# Substitutions in a Nanobody Against a TPP-Binding Domain Protein

The target was a thiamine pyrophosphate enzyme N-terminal TPP-binding domain-containing protein from Pseudomonadota; the sequence used may be one domain of it.

Target sequence: MDVHDMIHDRLRETGVTLAATLPDDWVAPLIGRIDRDPEMRHVPVAREAEAIAVCSGAFFGGVRSVAVMGATGLLTCMGELATLNLRHQIPVFIVASRRGSIDDHRVYQEVQGRRTFAVLDAYDFPYHVVERTEDLGCIPDAYEACRLQKRPFVLFLARKLVKGAAA

Starting nanobody, numbered sequentially along the chain: QVQLQESGGGLVQSGGSLRLSCAASRNSPNIRMRGWYRQAPGNQRELVASIFKFFQNLYVDSVKGRFTISRDIAENTVYLQMNSLNPEDTAVYYCKGGNWSSPGYGAYWGKGTQVTVSS

The two are predicted to dock like this:
Amino acid sequence: MDVHDMIHDRLRETGVTLAATLPDDWVAPLIGRIDRDPEMRHVPVAREAEAIAVCSGAFFGGVRSVAVMGATGLLTCMGELATLNLRHQIPVFIVASRRGSIDDHRVYQEVQGRRTFAVLDAYDFPYHVVERTEDLGCIPDAYEACRLQKRPFVLFLARKLVKGAAA
Amino acid sequence: QVQLQESGGGLVQSGGSLRLSCAASRNSPNIRMRGWYRQAPGNQRELVASIFKFFQNLYVDSVKGRFTISRDIAENTVYLQMNSLNPEDTAVYYCKGGNWSSPGYGAYWGKGTQVTVSS
Repeated sequence: MDVHDMIHDRLRETGVTLAATLPDDWVAPLIGRIDRDPEMRHVPVAREAEAIAVCSGAFFGGVRSVAVMGATGLLTCMGELATLNLRHQIPVFIVASRRGSIDDHRVYQEVQGRRTFAVLDAYDFPYHVVERTEDLGCIPDAYEACRLQKRPFVLFLARKLVKGAAA
Repeated sequence: QVQLQESGGGLVQSGGSLRLSCAASRNSPNIRMRGWYRQAPGNQRELVASIFKFFQNLYVDSVKGRFTISRDIAENTVYLQMNSLNPEDTAVYYCKGGNWSSPGYGAYWGKGTQVTVSS
């Protein structure tokens, strides 16, 4: 089973029925599976802040949702996450590609990756990095933790998980 | 047919300790124990503590440092150690479990166990 099938299955098991997405080459196969799923409403957006807004609105509508984006795009919507989600205790579950790990062979991406976690720590945003397929069972728990903490939660997908380095 | 059974409640003096436990019935091997909630008369049910495999346990502020949640994975049992109890902890305590193999992430509740803290 492909890792993107496994991630999609875990989102379905979590009860997610709406996904707001932005393009990212690490998660493009996951987005494709979401788009084909007749039980999941796919909302492609032009800006990361729009994904946050769509998922925040879904929360008020009682709909379980996920925002899917790249880690660089995540940094572009920190203002919205702080002023909408953190301040008003609105949970939003974010699945993001993790760029800038030491196994990401680009210097610019390495600097960005280290600073991403520092920024999340500064806002007290919880996050978790999934590195192995056997740990994908954490997705339903991560969603529950997001709901209980009433703030953004970011689940990062490591390069070796989504690019097949372990395959 | 999923049944969660709490035990360990009772009457205790202020400053005392109790240990609650909760297990799923033998017919529910896929139910994962999630945590503890409580409900005092006239109030809404509130989170007390949640336990996770991959994340830090969560506690409501009023019990931090006094209560500890733990889990026996082999026995599929969740525990709540309650120390330094005060009368404001008086409530019916409920355990919560979940079933990850069903769409929509099912939630299951125990029947509750009374904890009463006398001053």

All structures and all effects on binding reported here were computed by a structure prediction model; none was measured in a laboratory.

## Phe55 to Ile, Trp100 to Tyr

In the starting nanobody, Phe55 in CDR2 lay against the target's His128, Asp141, Ala142 and Phe153, while Trp100 in CDR3 covered Pro140 and Asp141. The mutant scored far above the start and became the running best. Ile55 kept His128 and Asp141 and added Cys138, whereas Tyr100 had no lasting contact. Nearby, the backbones of binder residues Lys53 and Phe54 both gained hydrogen bonds to Asp141, and Lys96 lost its salt bridge with Glu144. A compact aliphatic side chain probably suited position 55, but the two substitutions were not separated.

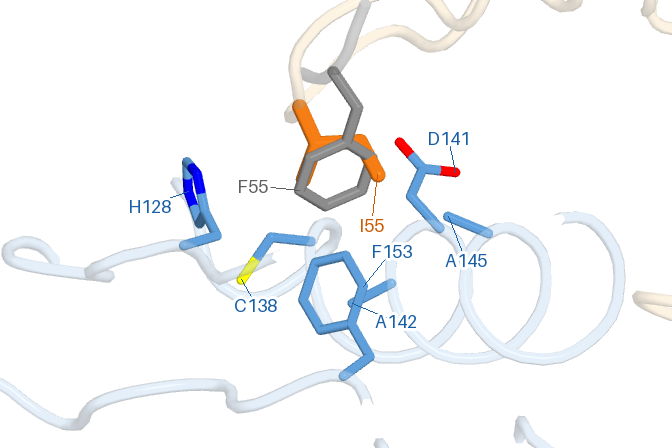
Close-up of Phe55 to Ile, with the old side chain gray, the new one orange, and the target's His128, Cys138, Asp141, Ala142, Ala145 and Phe153 blue. Each close-up shows one of several predicted models, with close polar atoms joined by dashes; the text goes by what most predictions agree on, which may be fewer bonds.

## Phe52 to Tyr, Lys53 to Arg, Pro103 to Phe

Phe52 in CDR2 contacted the target's Asp141, Glu144 and Ala145. Its neighbor Lys53 held Asp141 through a backbone hydrogen bond, and Pro103 in CDR3 rested on Glu13. By the model, this mutant was far less likely to bind, so the running best was unchanged. No reliable placement was obtained, and the contacts therefore cannot say which substitution mattered. One possibility is that the added hydroxyl of Tyr52 was unwelcome where Phe52 had met Ala145.

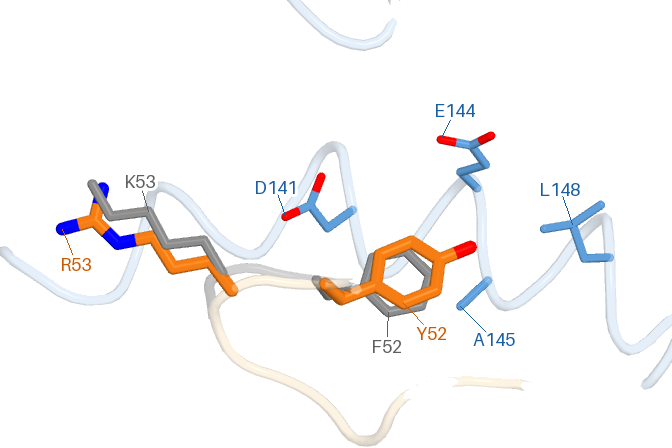
Close-up of Phe52 to Tyr and Lys53 to Arg, with the target's Asp141, Glu144, Ala145 and Leu148.

## Phe54 to Tyr, Ser102 to Tyr, Tyr105 to Asp

Phe54 in CDR2 touched the target's Asp135, Gly137, Cys138 and Asp141, and its backbone hydrogen-bonded to Asp141. In CDR3, neither Ser102 nor Tyr105 had a lasting contact. The three substitutions together came out ahead in the prediction, and all were carried forward. Tyr54 preserved every contact of Phe54, backbone bond included. Tyr102 now reached Thr14 and Arg64, while Asp105 touched nothing consistently. The larger aromatic side chain at 102 may account for part of the gain, since it supplied contacts that serine had lacked.

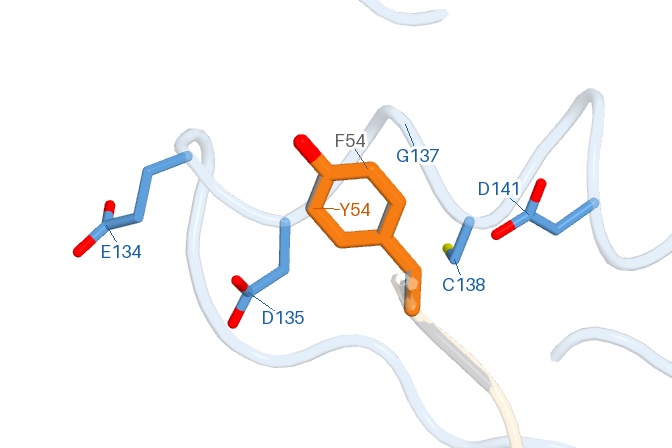
Close-up of Phe54 to Tyr, with the target's Glu134, Asp135, Gly137, Cys138 and Asp141.

## Tyr54 to Leu, Tyr100 to Asn, Tyr102 to Trp

The residues replaced were Tyr54, with its contacts to the target's Asp135, Gly137, Cys138 and Asp141; Tyr100, which had no lasting partner; and Tyr102, which lay on Thr14 and Arg64. Predicted affinity decreased sharply, and the running best stood. Leu54 kept Asp135, Gly137 and Cys138 but lost Asp141 altogether, including the backbone hydrogen bond. Trp102 actually gained, adding Pro140, Glu144 and a side-chain hydrogen bond to the backbone of Thr14. The likelier weakness was therefore position 54, where leucine offered neither an aromatic ring nor a hydroxyl.

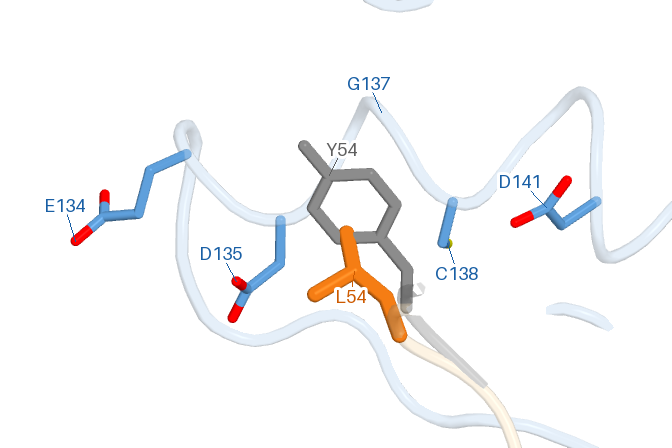
Close-up of Tyr54 to Leu, with the target's Glu134, Asp135, Gly137, Cys138 and Asp141.

## Phe52 to Leu, Tyr102 to Arg, Asp105 to Ser

Here Phe52 again faced the target's Asp141, Glu144 and Ala145, and Tyr102 faced Thr14 and Arg64; Asp105 was free of lasting contacts. The combination was predicted to be severely damaging and was not kept. The model placed none of the new side chains with confidence. Leucine is nonpolar like phenylalanine but smaller and not aromatic, which may have left position 52 underfilled. Arg102 would also have brought a positive charge toward Arg64, so the cause remains open.

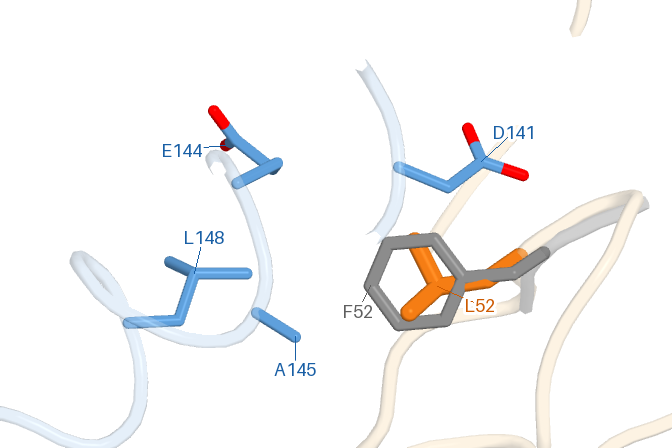
Close-up of Phe52 to Leu, with the target's Asp141, Glu144, Ala145 and Leu148.

## Ile55 to Ser, Leu58 to Asn

Both substitutions fell in CDR2. Ile55 contacted the target's His128, Cys138, Asp141 and Phe153, and Leu58 contacted Ala145, Leu148 and Gln149. The mutant scored far below the running best, which was retained, and its pose could not be trusted. Both changes put a polar side chain where a nonpolar one had met largely nonpolar neighbors, a plausible reason for the loss, although the two were never tested apart.

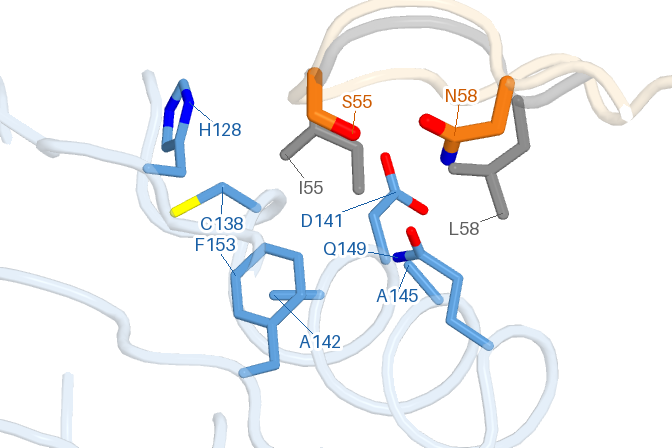
Close-up of Ile55 to Ser and Leu58 to Asn, laid onto the earlier design's pose, with the target's His128, Cys138, Asp141, Ala142, Ala145, Gln149 and Phe153.

## Tyr100 to Thr, Tyr102 to Arg

This mutant changed only CDR3: Tyr100, without a lasting contact, and Tyr102, seated on the target's Thr14 and Arg64. The pair was predicted to be tolerated, scoring level with the running best, which stayed in place. Neither Thr100 nor Arg102 made a steady contact. Losing what Tyr102 touched thus cost little in this setting, and Arg102 alone is an unlikely explanation for the earlier loss alongside Leu52.

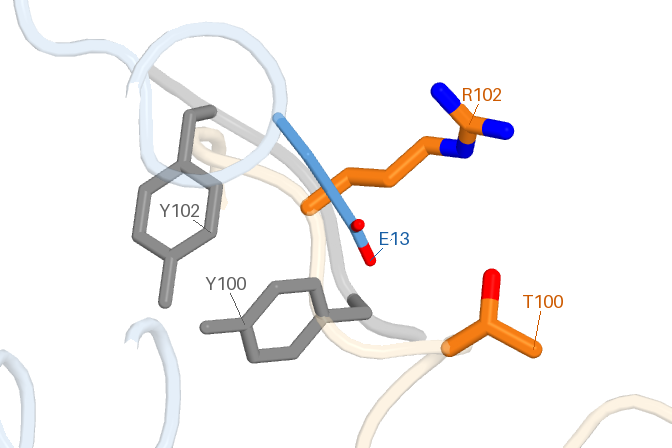
Close-up of Tyr102 to Arg and Tyr100 to Thr, with the old binder laid onto the new pose and the target's Glu13 drawn.

## Arg34 to Phe, Tyr102 to Gly, Gly106 to Glu

Arg34 in CDR1 formed a salt bridge with the target's Glu144, Tyr102 contacted Thr14 and Arg64, and Gly106 had no steady contact. Predicted affinity was essentially unchanged, and the running best was kept. Phe34 and Glu106 found no lasting partners, and Gly102 only grazed Arg64. Elsewhere in CDR1, the binder's Arg32 hydrogen-bonded through its side chain to the backbone of Gly137, though it also sat near the like-charged Arg10 of the target, and Met33 reached Glu144. These new contacts may have offset the lost salt bridge.

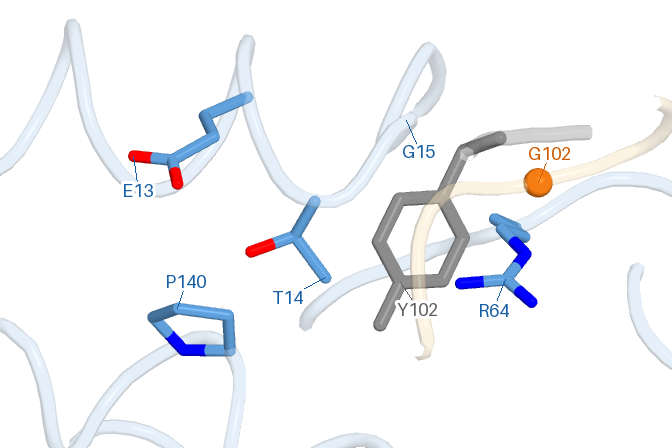
Close-up of Tyr102 to Gly, with the target's Glu13, Thr14, Gly15, Arg64 and Pro140.

## Arg32 to Tyr, Arg34 to His, Tyr100 to Arg

In the running best, two CDR1 arginines formed salt bridges with the target, Arg32 with Asp141 and Arg34 with Glu144. Tyr100 still lacked a steady contact. Together the substitutions were predicted to be advantageous, and this mutant became the running best. Tyr32 and His34 made no lasting contacts, and Arg100 merely brushed Glu13. Phe52 no longer touched Glu144, and Tyr102 no longer touched Thr14. Asp105, however, now formed a salt bridge with the target's Arg147. That pairing of opposite charges may have helped compensate for the two lost in CDR1, but no single substitution can be credited.

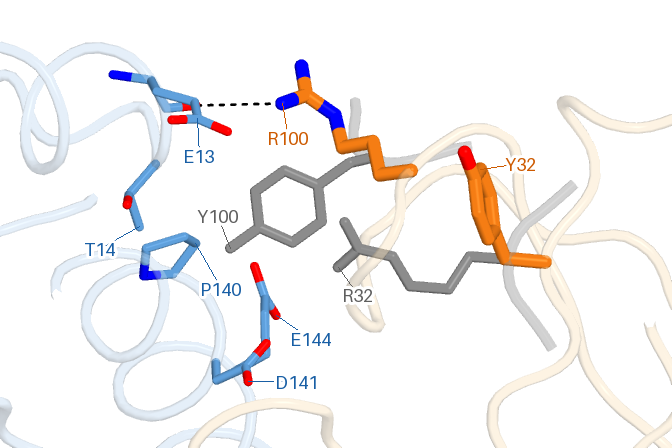
Close-up of Tyr100 to Arg and Arg32 to Tyr, with the target's Glu13, Thr14, Pro140, Asp141 and Glu144.

## Phe52 to Leu, Arg100 to Tyr

Phe52 now lay against the target's Asp141 and Ala145, and Arg100 had only its marginal contact with Glu13. The mutant fell far behind in the prediction, and nothing was carried forward. Again there was no dependable pose. Because Tyr100 had been present in an earlier running best, the loss of the aromatic ring at 52 is the more probable cause, though the backgrounds differed.

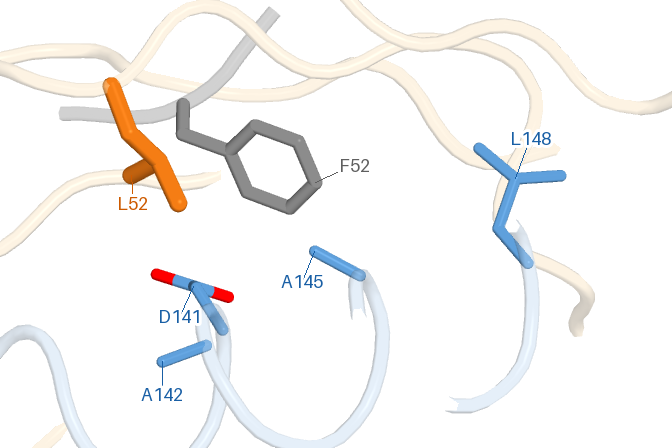
Close-up of Phe52 to Leu, with the target's Asp141, Ala142, Ala145 and Leu148.

## Phe52 to His, Arg100 to Phe, Pro103 to Gly

Besides Phe52 on the target's Asp141 and Ala145, this mutant altered two lightly engaged CDR3 residues: Arg100, close to Glu13, and Pro103, at the edge of Glu144. Predicted affinity dropped heavily, leaving the running best as it was. The model could not settle on a pose. Histidine is aromatic but smaller and more polar than phenylalanine, which may have suited position 52 poorly; the CDR3 changes could have contributed.

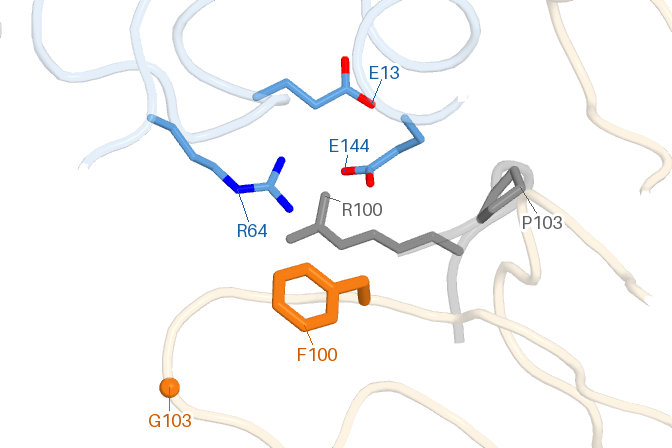
Close-up of Arg100 to Phe and Pro103 to Gly, laid onto the earlier design's pose, with the target's Glu13, Arg64 and Glu144.

## Leu58 to Phe, Arg100 to Tyr, Tyr102 to Gly

Leu58 spanned the target's Ala145, Leu148 and Gln149; Arg100 skimmed Glu13; and Tyr102 now covered Pro140, Asp141 and Glu144. By the model, the mutant was much less likely to bind, and the running best held. Phe58 retained only Gln149, Tyr100 touched Glu13 as lightly as arginine had, and Gly102 had no steady contact. Phe52 regained Glu144, but Asp105 lost its salt bridge with Arg147. The bulkier ring at 58 may have fitted less well than leucine, with the loss of Tyr102 a possible second cause.

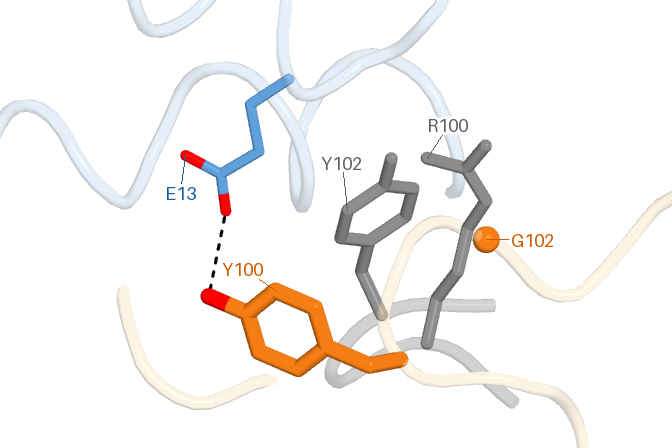
Close-up of Tyr102 to Gly and Arg100 to Tyr, with the old binder laid onto the new pose and the target's Glu13 drawn.

## Lys53 to His, Tyr102 to Asn, Asp105 to Lys

Lys53 contributed its backbone hydrogen bond to the target's Asp141, and Tyr102 its contacts with Pro140, Asp141 and Glu144. Asp105 formed salt bridges with Arg64 and Arg147, despite the like charge of nearby Glu144. The outcome was a score far below the running best, which was not replaced. No trustworthy pose emerged. Lys105 would have faced two arginines with the same charge, a likely source of repulsion, but the other substitutions may have added to the harm.

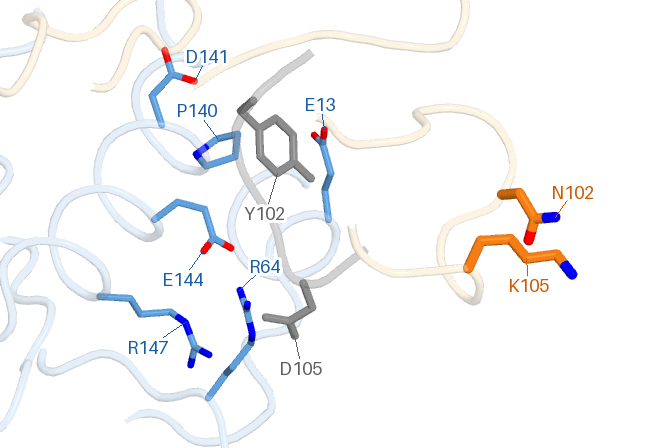
Close-up of Tyr102 to Asn and Asp105 to Lys, laid onto the earlier design's pose, with the target's Glu13, Arg64, Pro140, Asp141, Glu144 and Arg147.

## Phe52 to Ile, Tyr54 to Arg, Leu58 to Glu

Three CDR2 contacts changed at once: Phe52 on the target's Asp141 and Ala145; Tyr54 on Asp135, Gly137, Cys138 and Asp141; and Leu58 on Ala145, Leu148 and Gln149. The set was predicted to be highly damaging and was dropped. The interface was not confidently modelled. Glu58 would have placed a charge beside nonpolar Ala145 and Leu148, one plausible fault among three that cannot be separated.

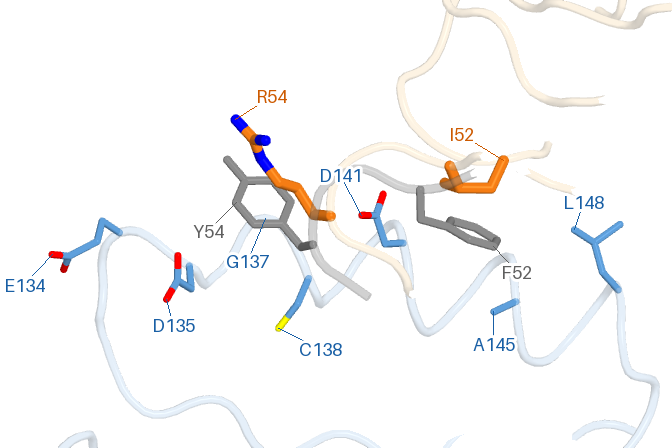
Close-up of Tyr54 to Arg and Phe52 to Ile, laid onto the earlier design's pose, with the target's Glu134, Asp135, Gly137, Cys138, Asp141, Ala145 and Leu148.

## Phe52 to Tyr, Ile55 to Tyr, Pro103 to Asp

Phe52 met the target's Asp141 and Ala145, Ile55 met His128, Cys138, Asp141 and Phe153, and Pro103 lightly touched Glu144. This mutant came out far behind, and the running best remained. Its binding pose was too uncertain to read new contacts from. Asp103 would have put a negative charge near Glu144, which may explain part of the loss; the CDR2 changes leave other explanations open.

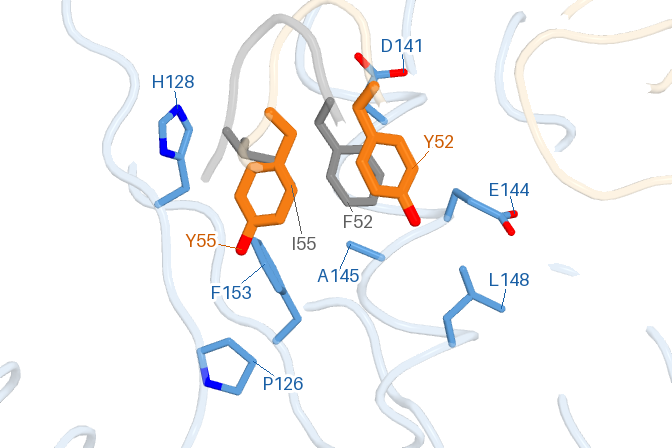
Close-up of Ile55 to Tyr and Phe52 to Tyr, with the target's Pro126, His128, Asp141, Glu144, Ala145, Leu148 and Phe153.

## Tyr54 to His, Leu58 to Trp, Pro103 to Met

Tyr54 still held the target's Asp135, Gly137, Cys138 and Asp141, Leu58 held Ala145, Leu148 and Gln149, and Pro103 had its slight contact with Glu144. Predicted affinity decreased greatly, and the running best was kept. With no confident placement, the contacts offer no direct explanation. Tryptophan is much larger than leucine and may have been too bulky at 58.

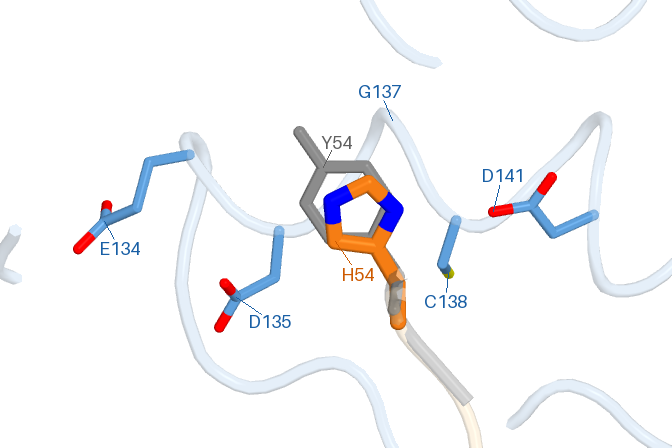
Close-up of Tyr54 to His, with the target's Glu134, Asp135, Gly137, Cys138 and Asp141.

## Tyr102 to Ile, Asp105 to Ala

Both changes lay in CDR3, with CDR2 intact. Tyr102 contacted the target's Pro140, Asp141 and Glu144, and Asp105 paired with Arg64 and Arg147. The mutant scored below the running best and was not adopted, although the drop was smaller than the severe ones. Neither Ile102 nor Ala105 made a steady contact, while Phe52 regained Glu144. Losing both the aromatic contacts and the charge pairing probably weakened the predicted interface, in proportions that remain unknown.

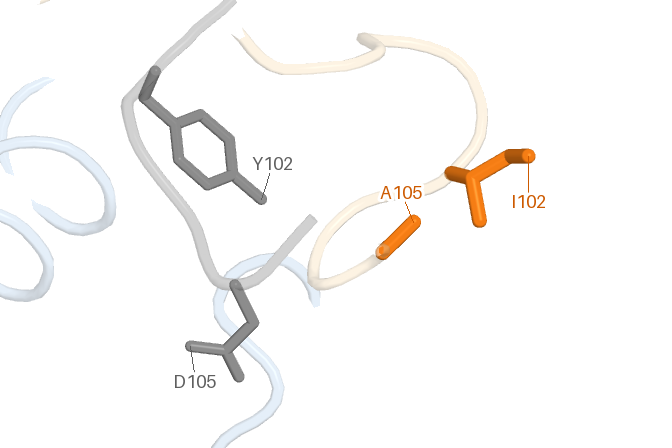
Close-up of Tyr102 to Ile and Asp105 to Ala, with the old binder laid onto the new pose; no target residue is close enough to be drawn.

## Final design

The best design overall was the mutant carrying Tyr32, His34 and Arg100, together with the earlier Tyr54, Ile55, Tyr102 and Asp105. It scored far above the start, with a confidently predicted interface.

Final nanobody: QVQLQESGGGLVQSGGSLRLSCAASRNSPNIYMHGWYRQAPGNQRELVASIFKYIQNLYVDSVKGRFTISRDIAENTVYLQMNSLNPEDTAVYYCKGGNRSYPGDGAYWGKGTQVTVSS

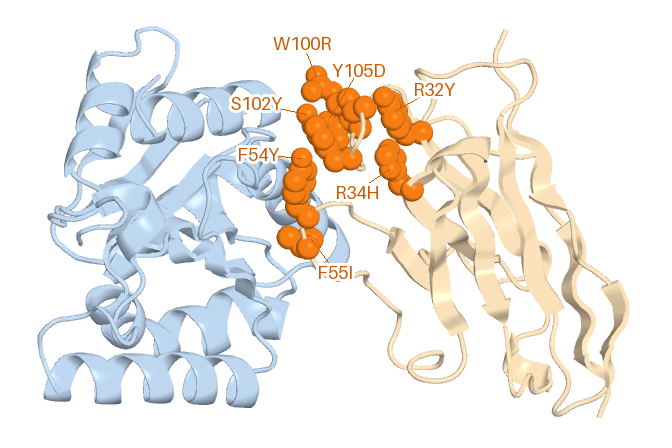
The whole final complex, with the target pale blue, the binder pale orange, and side chains that differ from the start as orange spheres.

## What this target wants from a binder

The predictions favored a CDR2 centered on the target's Asp141 and the residues around it. Position 52 favored phenylalanine: every mutant with Tyr, Leu, His or Ile there fell far behind, though always with other changes. Position 54 favored an aromatic residue, Phe or better Tyr, over Leu, His or Arg. Position 55 favored compact, nonpolar Ile, and 58 favored Leu; polar, charged or bulkier aromatic replacements at 58 all accompanied large losses. Lys53 and Pro103 are also best left alone, although their replacements were never tested in isolation.

CDR3 was more forgiving. Tyr102 supplied useful contacts, yet Arg or Gly there was tolerated in an earlier background. Asp105 suited the target's Arg64 and Arg147, so a positive charge there is best avoided. Position 100 accepted several side chains with little contact. In CDR1, salt bridges from Arg32 and Arg34 proved dispensable in the predictions. The favored strategy is to protect the CDR2 core first, then to adjust charge and aromatic contacts around it.